How can a small protein grip a surface where aromatic and other nonpolar side chains lie among charges of both signs? It must cover the greasy parts without stranding a charge away from water. The target here is the pilus assembly protein PilZ from an unclassified Lysobacter, and the binder is a nanobody. Every structure and change in binding described is computed, not measured.

Target sequence: MNLPGAGGARQAIQTLALTTIDEVYAAYMPFVKHGGLFLKTTKRYSLGDPVFLVVTLPSSTERHAVACHVCWYTPARAQESRVEGIGLQFDDTNEAATLRGQIENLLAGRESESPTATL

Starting nanobody: QVQLQESGGGLEQAGDSLRLSCAASGLTSGFYLMGWFRQAPGKEREFVAYIVSIGDYTYYTNSVKGRFTISRDNAKNTVYLQMNSLKPEDTAVYYCARTDMPYGRRRPSDYDYWGQGTQVTVSS

Predicted structure:
């Protein structure tokens, strides 16, 4: 019996270089629990797939290595010119919280977005 | 396939309220963003607000915060823009738009489907 995902799960490694604040804003998904980033890719994924993401932010040489999983999938469509991609939800880790904080700091000086649910 | 139809535009006086509707048909299930844009005479189309299909997350351009509210009614496949405390600078053709991409949310080029627009005119 084959047990896919057990300990030796095929975790894709993806890279995302964000070189401008506009690129950070466009890719950042503040509405996703723990935060997330959208990655343009033609590679096939399923919702829930683990992805290890290496991110670089504008004006920094630091590489942020964060565990994610696929939470959003946008397939290519013949009638549309949009590129296929995936939304990656950050896992609840210290590395992801650090990256999210840096992203939100980068965006705060321009025009920040807030969730609507504040109770 | 996706079709959007705005309604509810009209002539109002400053300080009045107006609610715009965007009825959608031909929808596929899944995640989406719905946005409102506006285009004043002689100006480029500009972002007003968006709503995400999950969690009811919303975002507004600064000039409308506190005055406008975007909302949705899933049973009617309709998105609304409640416009309170209208000002003459709110005069524009208002467009609703939709995308199933979460990449970029505030530029017209980020949206795949558009309605034909509804005119809002606010006199002083």
């Amino acid at each position: 019996m084959n047990l896919p995902g057990a300990g030796g799960a095929r975790q894709a490694i993806q890279t995302l270089a964000l070189t401008t604040i506009d690129e950070v804003y466009a890719a950042y998904m503040p509405f996703v629990k723990h935060g997330g980033l959208f990655l343009k890719t033609t590679k096939r994924y399923s919702l829930g797939d683990p992805v290890f993401l290496v991110v670089t932010l504008p004006s920094s040489t630091e590489r942020h290595a964060v565990a994610c999983h696929v939470c959003w999938y946008t397939p290519a469509r013949a009638q549309e010119s949009r590129v296929e991609g995936i939304g990656l939800q950050f896992d609840d880790t210290n590395e992801a919280a650090t990256l999210r904080g840096q992203i939100e700091n980068l965006l705060a000086g321009r025009e920040s977005e807030s969730p609507t649910a504040t109770l | 396939q996706v079709q959007l139809q705005e309604s509810g535009g009209g002539l109002e006086q400053a300080g009045d309220s107006l609610r715009l509707s965007c009825a959608a048909s031909g929808l596929t299930s899944g995640f989406y963003l719905m946005g409102w844009f506006r285009q004043a005479p002689g100006k480029e189309r500009e972002f007003v607000a968006y709503i995400v299909s999950i969690g009811d997350y919303t975002y507004y351009t600064n000039s409308v915060k506190g005055r406008f509210t975007i909302s949705r009614d899933n049973a009617k496949n309709t998105v609304y823009l409640q416009m309170n405390s209208l000002k003459p600078e709110d005069t524009a053709v208002y467009y609703c738009a939709r995308t199933d991409m979460p990449y970029g949310r505030r530029r017209p080029s980020d949206y795949d489907y558009w309605g034909q627009g509804t005119q809002v005119t606010v006199s002083s």

Numbering runs sequentially along each chain, not by an antibody scheme. Residues belong to the binder unless marked as the target's. Each mutant is compared with the current lead, initially the starting nanobody, and its edits are dropped unless it takes over.

## Mutant 1

Q: Y32 in CDR1 grazes target W72, while P102 in CDR3 rests against target M29, F38 and W72. Do Y32R and P102N strengthen predicted binding?

A: No, it weakens sharply, and no reliable pose emerges. Both edits bring polar groups toward a nonpolar patch, and losing proline may also loosen CDR3.

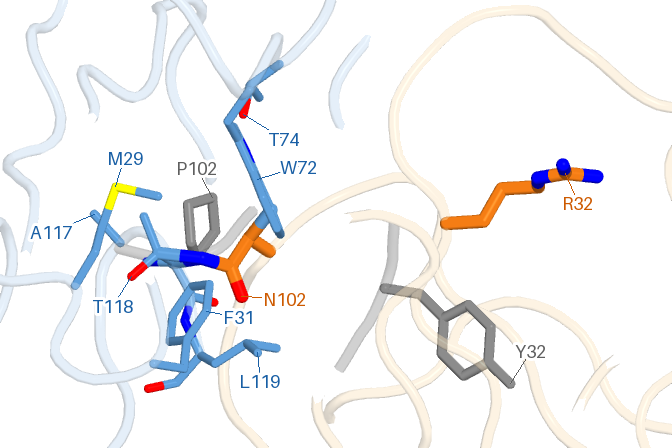
P102N and Y32R near target M29, F31 and W72, with old side chains gray, new ones orange and target residues blue. Dashes in these pictures mark polar contacts in a single prediction; the text counts only contacts that most of the models share.

## Mutant 2

Q: In CDR3, M101 contacts target F38, T74 and R82. D112 forms a salt bridge with target R82 but lies near target E80. How do M101Q and D112G affect predicted binding strength?

A: It increases, making this the current lead. Q101 lies against target R82 and V83, hydrogen-bonding to the latter's backbone, while G112 only brushes target E80. The new bond or relief of charge repulsion may outweigh the lost salt bridge.

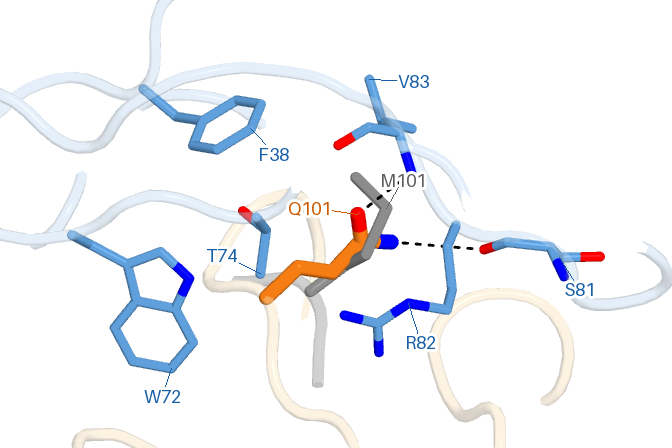
M101Q among target F38, T74, R82 and V83.

## Mutant 3

Q: Y57 in CDR2 covers target P30 and F31, and Q101 bonds to the backbone of target V83. Do Y57D and Q101G help or harm predicted binding?

A: They harm it greatly, leaving no trustworthy pose. A carboxylate is probably a poor cover for two nonpolar rings, though the edits are not tested separately.

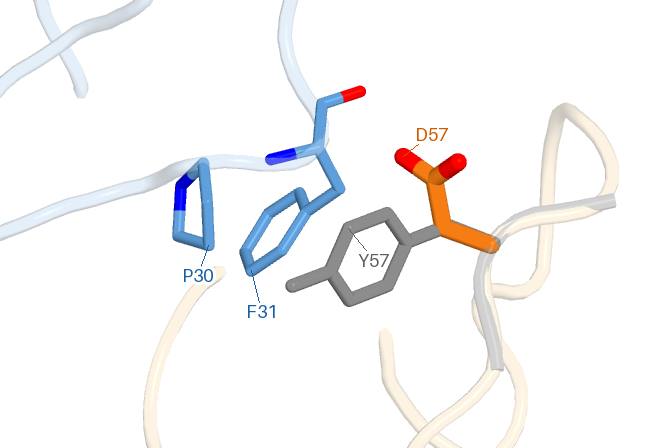
Y57D, laid onto the earlier design's pose, beside target P30 and F31.

## Mutant 4

Q: Y59 in CDR2 hydrogen-bonds to the backbone of target E111 and S112. Y103 in CDR3 contacts target A26, A27, F38, K40 and V83, hydrogen-bonding to the lysine. What is expected of Y59G with Y103I?

A: Probably diminished binding. G59 makes no stable contact, and I103 retains only target A26 and F38. Losing both tyrosines' reach and hydrogen bonds plausibly explains the decline.

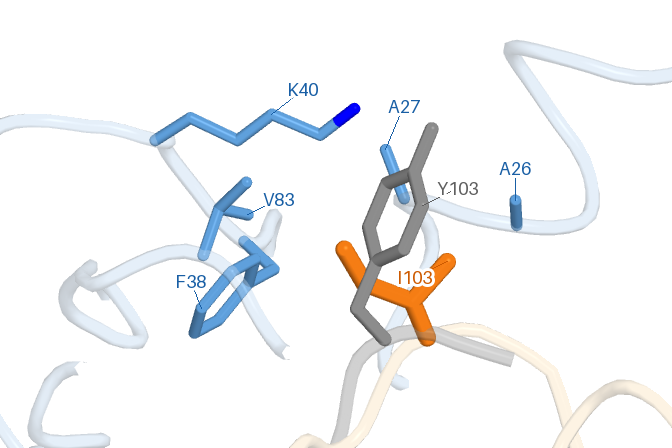
Y103I among target A26, A27, F38, K40 and V83.

## Mutant 5

Q: P102 nestles among target M29, F31, F38 and W72, while R107 has no consistent partner. Should P102K and R107L leave predicted binding intact, or change it?

A: They change it, much for the worse, and placement becomes uncertain. Lysine would bring charge into a greasy hollow, echoing the polar substitution in mutant 1.

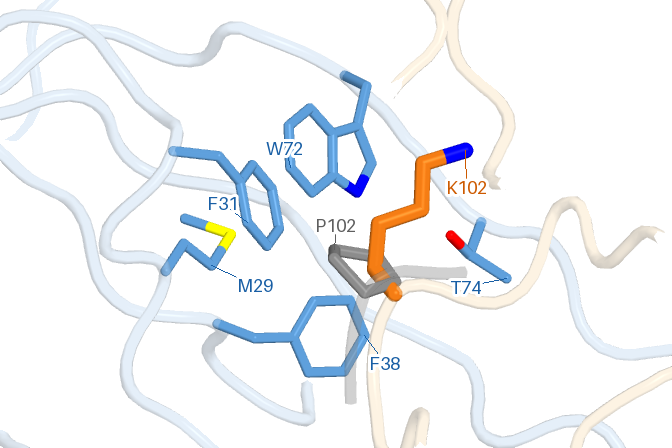
P102K facing target M29, F31, F38 and W72.

## Mutant 6

Q: D100 has a backbone hydrogen bond to target W72, and G104 bonds backbone to backbone with target A26. Do D100E and G104K yield stronger modelled binding?

A: No, it becomes far weaker, with no dependable pose. Such close backbone approaches may leave little room for larger side chains, particularly in place of glycine.

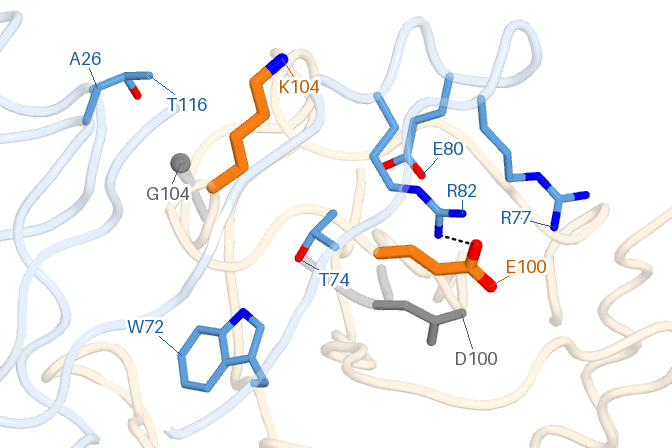
D100E and G104K near target A26, W72 and R77.

## Mutant 7

Q: The binder's F31, in CDR1, leans on target F31 and W72, while Y113 skims target R77 and E80. What impact do F31Y and Y113S have on predicted binding?

A: It decreases steeply, and the model cannot settle on a pose. The added hydroxyl may fit badly among the target's rings, or Y113 may support CDR3.

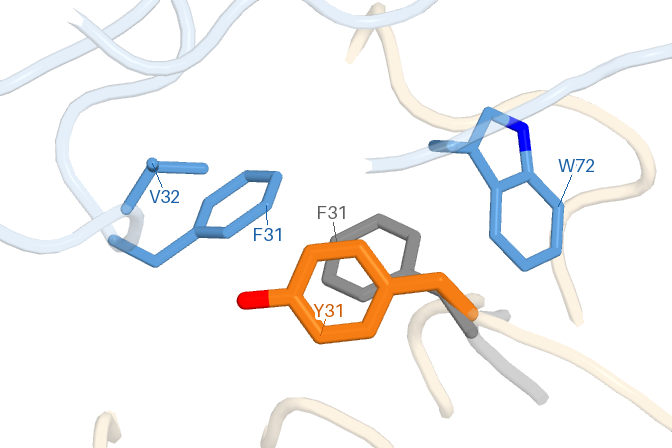
F31Y beside target F31, V32 and W72.

## Mutant 8

Q: Y32 only grazes target W72, and S109 makes no lasting contact. Are Y32F and S109Y predicted to help or harm?

A: To harm, severely, with no credible pose. The sparse original contacts do not explain this.

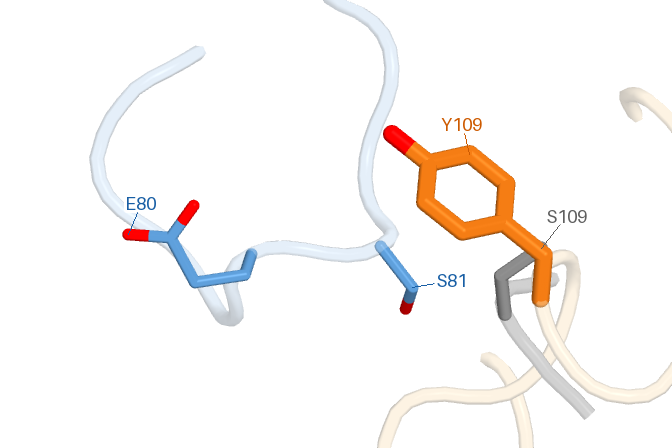
S109Y near target E80 and S81.

## Mutant 9

Q: The binder's F31 contacts target F31 and W72, and Y57 covers target P30 and F31. What is the expected outcome of F31N with Y57F?

A: Probably improved binding, so this becomes the current lead. N31 stays against target W72 and F57 against target F31, while L33 gains contact with target W72. A smaller residue at 31 or a less polar ring at 57 may let the loops settle better.

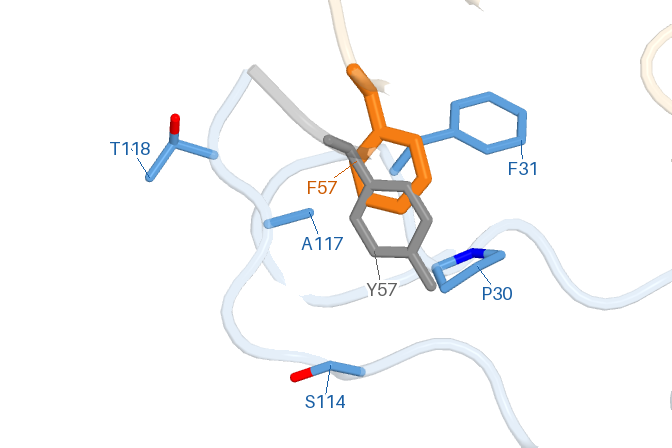
Y57F beside target P30 and F31.

## Mutant 10

Q: G55 in CDR2 lightly touches target L119, as R98 at the base of CDR3 does target E80. Would G55L and R98T preserve predicted binding or alter it?

A: They alter it, greatly for the worse, leaving the pose unresolved. Such faint contacts explain little, so loop shape may be responsible.

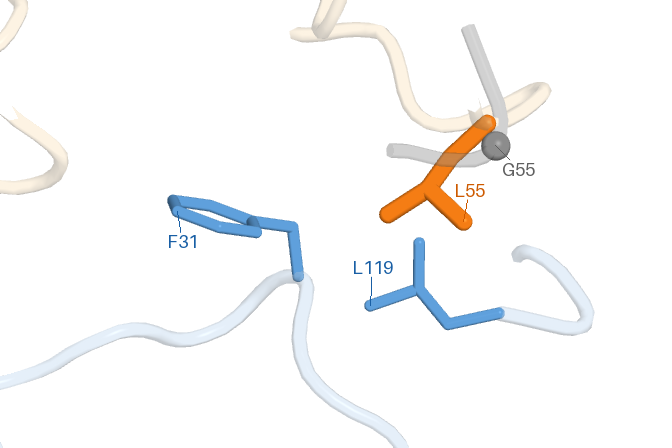
G55L near target F31 and L119.

## Mutant 11

Q: T99 hydrogen-bonds to target E80, and Q101 now rests on target T74. Do T99S and Q101G bring stronger predicted binding?

A: Yes, and this becomes the current lead. S99 keeps the hydrogen bond, G101 just brushes target W72, T74 and E80, and I54 gains contact with target V32. Less bulk may help CDR3 seat itself. Since G101 is tolerated here, Y57D looks the likelier culprit in mutant 3.

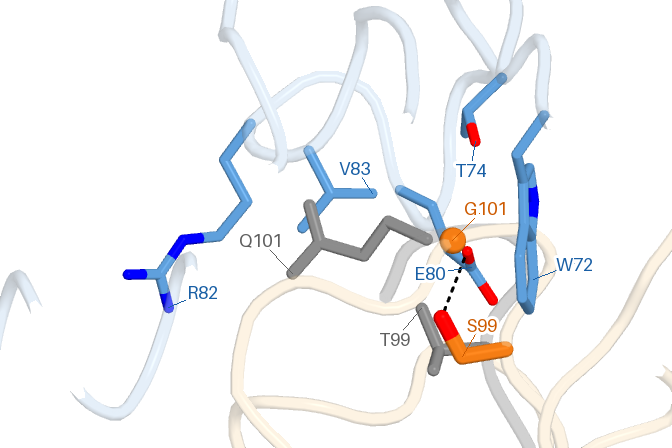
Q101G and T99S near target W72, T74 and E80.

## Mutant 12

Q: N31 now hydrogen-bonds to the backbone of target C71 and contacts target W72. I54 in CDR2 sits against target F31, V32 and W72. How do N31F and I54E affect modelled binding strength?

A: It drops heavily, with no convincing pose. Phenylalanine forfeits the hydrogen bond, but earlier leads tolerated it, so glutamate in a nonpolar cluster is the stronger suspect.

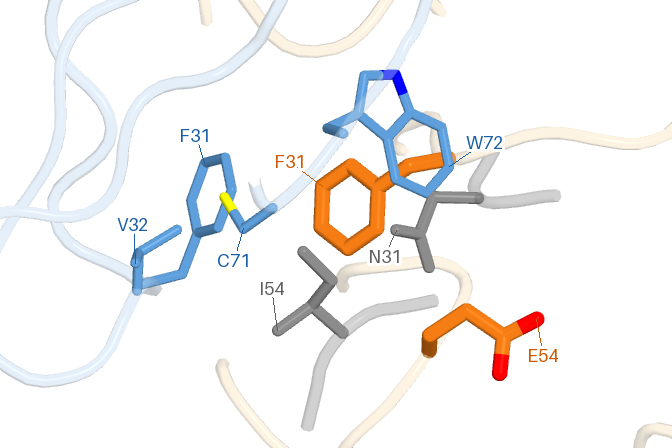
N31F and I54E near target F31, V32, C71 and W72.

## Mutant 13

Q: R98 skims target E80, and G104 bonds to the backbone of target A26. Do R98T and G104L help or hurt predicted binding?

A: They hurt it badly, and no pose is reliable. Leucine may obstruct the backbone pairing, although R98T also appears in mutant 10 and could contribute.

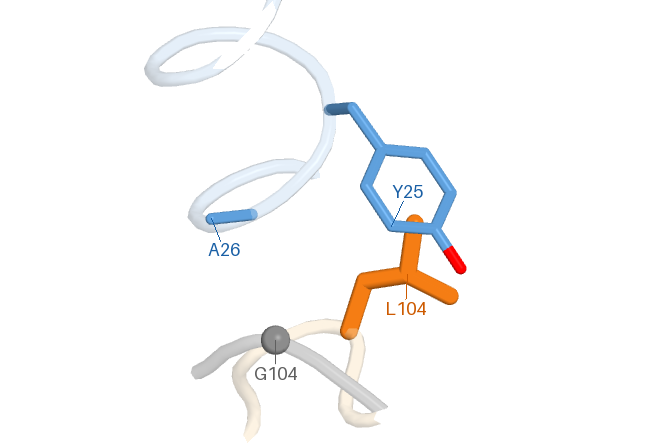
G104L, laid onto the earlier design's pose, beside target Y25 and A26.

## Mutant 14

Q: I54 lies against target F31, V32 and W72, and S99 bonds to target E80. What is expected from I54E with S99T?

A: Probably much diminished binding, with placement uncertain. Threonine makes that same bond in an earlier lead, so suspicion again falls on burying a charge at 54.

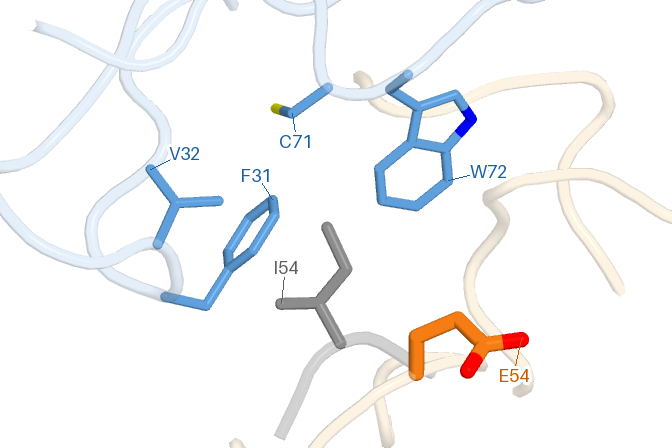
I54E, laid onto the earlier design's pose, by target F31, V32 and W72.

## Mutant 15

Q: N31 contacts target C71 and W72, while G112 brushes target Q79 and E80. Should N31K and G112K leave modelled binding intact?

A: No, it worsens greatly, without a dependable pose. Any attraction to target E80 seems insufficient, perhaps because the long lysines crowd the interface or disrupt the bond to target C71.

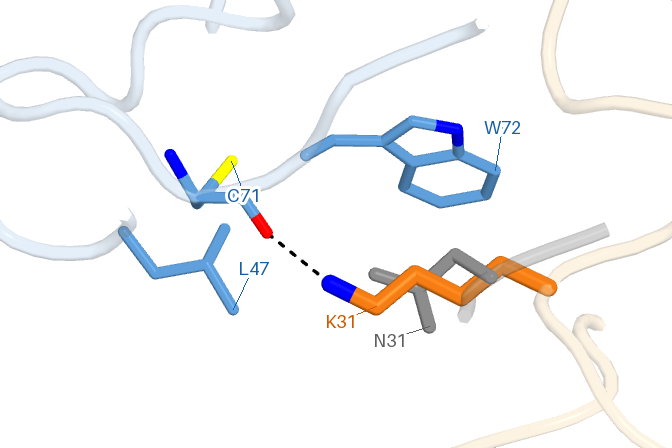
N31K near target L47, C71 and W72.

## Mutant 16

Q: L33 in CDR1 grazes target W72, and G104 pairs with the backbone of target A26. Do L33F and G104V strengthen predicted binding?

A: No, it weakens drastically, and the pose is unresolved. Lysine, leucine and valine at 104 all accompany large losses, suggesting a lack of room, though each comes with another edit.

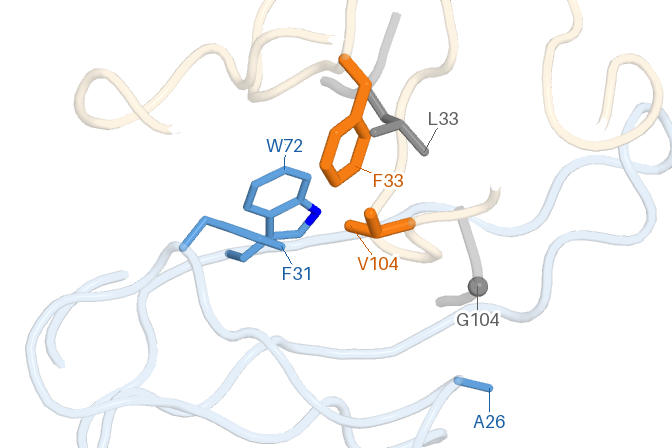
L33F and G104V near target A26, F31 and W72.

## Mutant 17

Q: L33 skims target W72, and V52 in CDR2 fits against target F31 and W72. What do L33S and V52L do to predicted binding strength?

A: It decreases sharply, with no trustworthy pose. Leucine may overfill the space at 52, or serine may remove support between the loops.

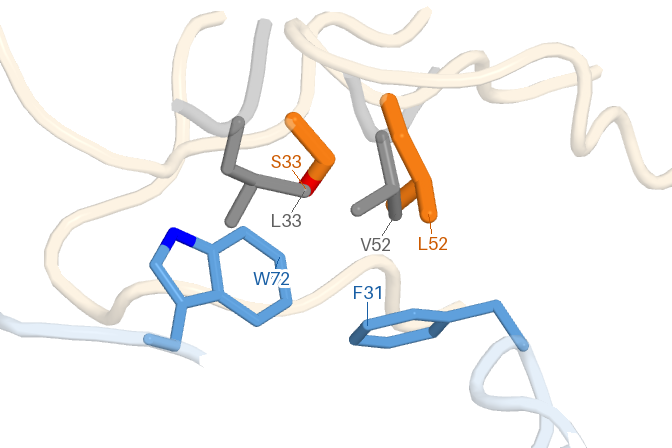
V52L and L33S near target F31 and W72.

## What this target wants

The best design is mutant 11, carrying F31N, Y57F, T99S, M101G and D112G. Its predicted binding is far better than the starting nanobody's, though its modelled interface is only moderately certain.

Final sequence: QVQLQESGGGLEQAGDSLRLSCAASGLTSGNYLMGWFRQAPGKEREFVAYIVSIGDFTYYTNSVKGRFTISRDNAKNTVYLQMNSLKPEDTAVYYCARSDGPYGRRRPSDYGYWGQGTQVTVSS

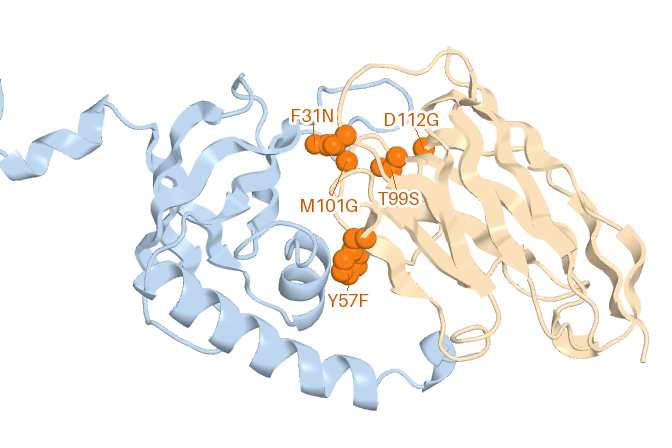
The final complex, with the target pale blue, the binder pale orange and side chains that differ from the start as orange spheres.

The predictions favor nonpolar cover for the target's P30, F31, V32, F38 and W72, supplied by V52, I54, F57 and P102. Beside them, compact, polar N31 reaches the backbone of target C71. Y103 spans target A26, A27, F38 and K40, and glycine at 104 allows backbone pairing with target A26.

Polar contacts complete the modelled interface. S99 bonds to target E80, D100 forms a salt bridge with target R77, R105 and R106 hydrogen-bond around target Y25, and R107 pairs with target D22. Glycine suffices at 101 and 112.

Because every edit comes in a pair, individual effects remain inferences. Still, the predictions argue against charge at 54, 57 or 102, any side chain at 104, and stripping both tyrosines at 59 and 103. They also discourage assuming that a residue with little target contact is free to change.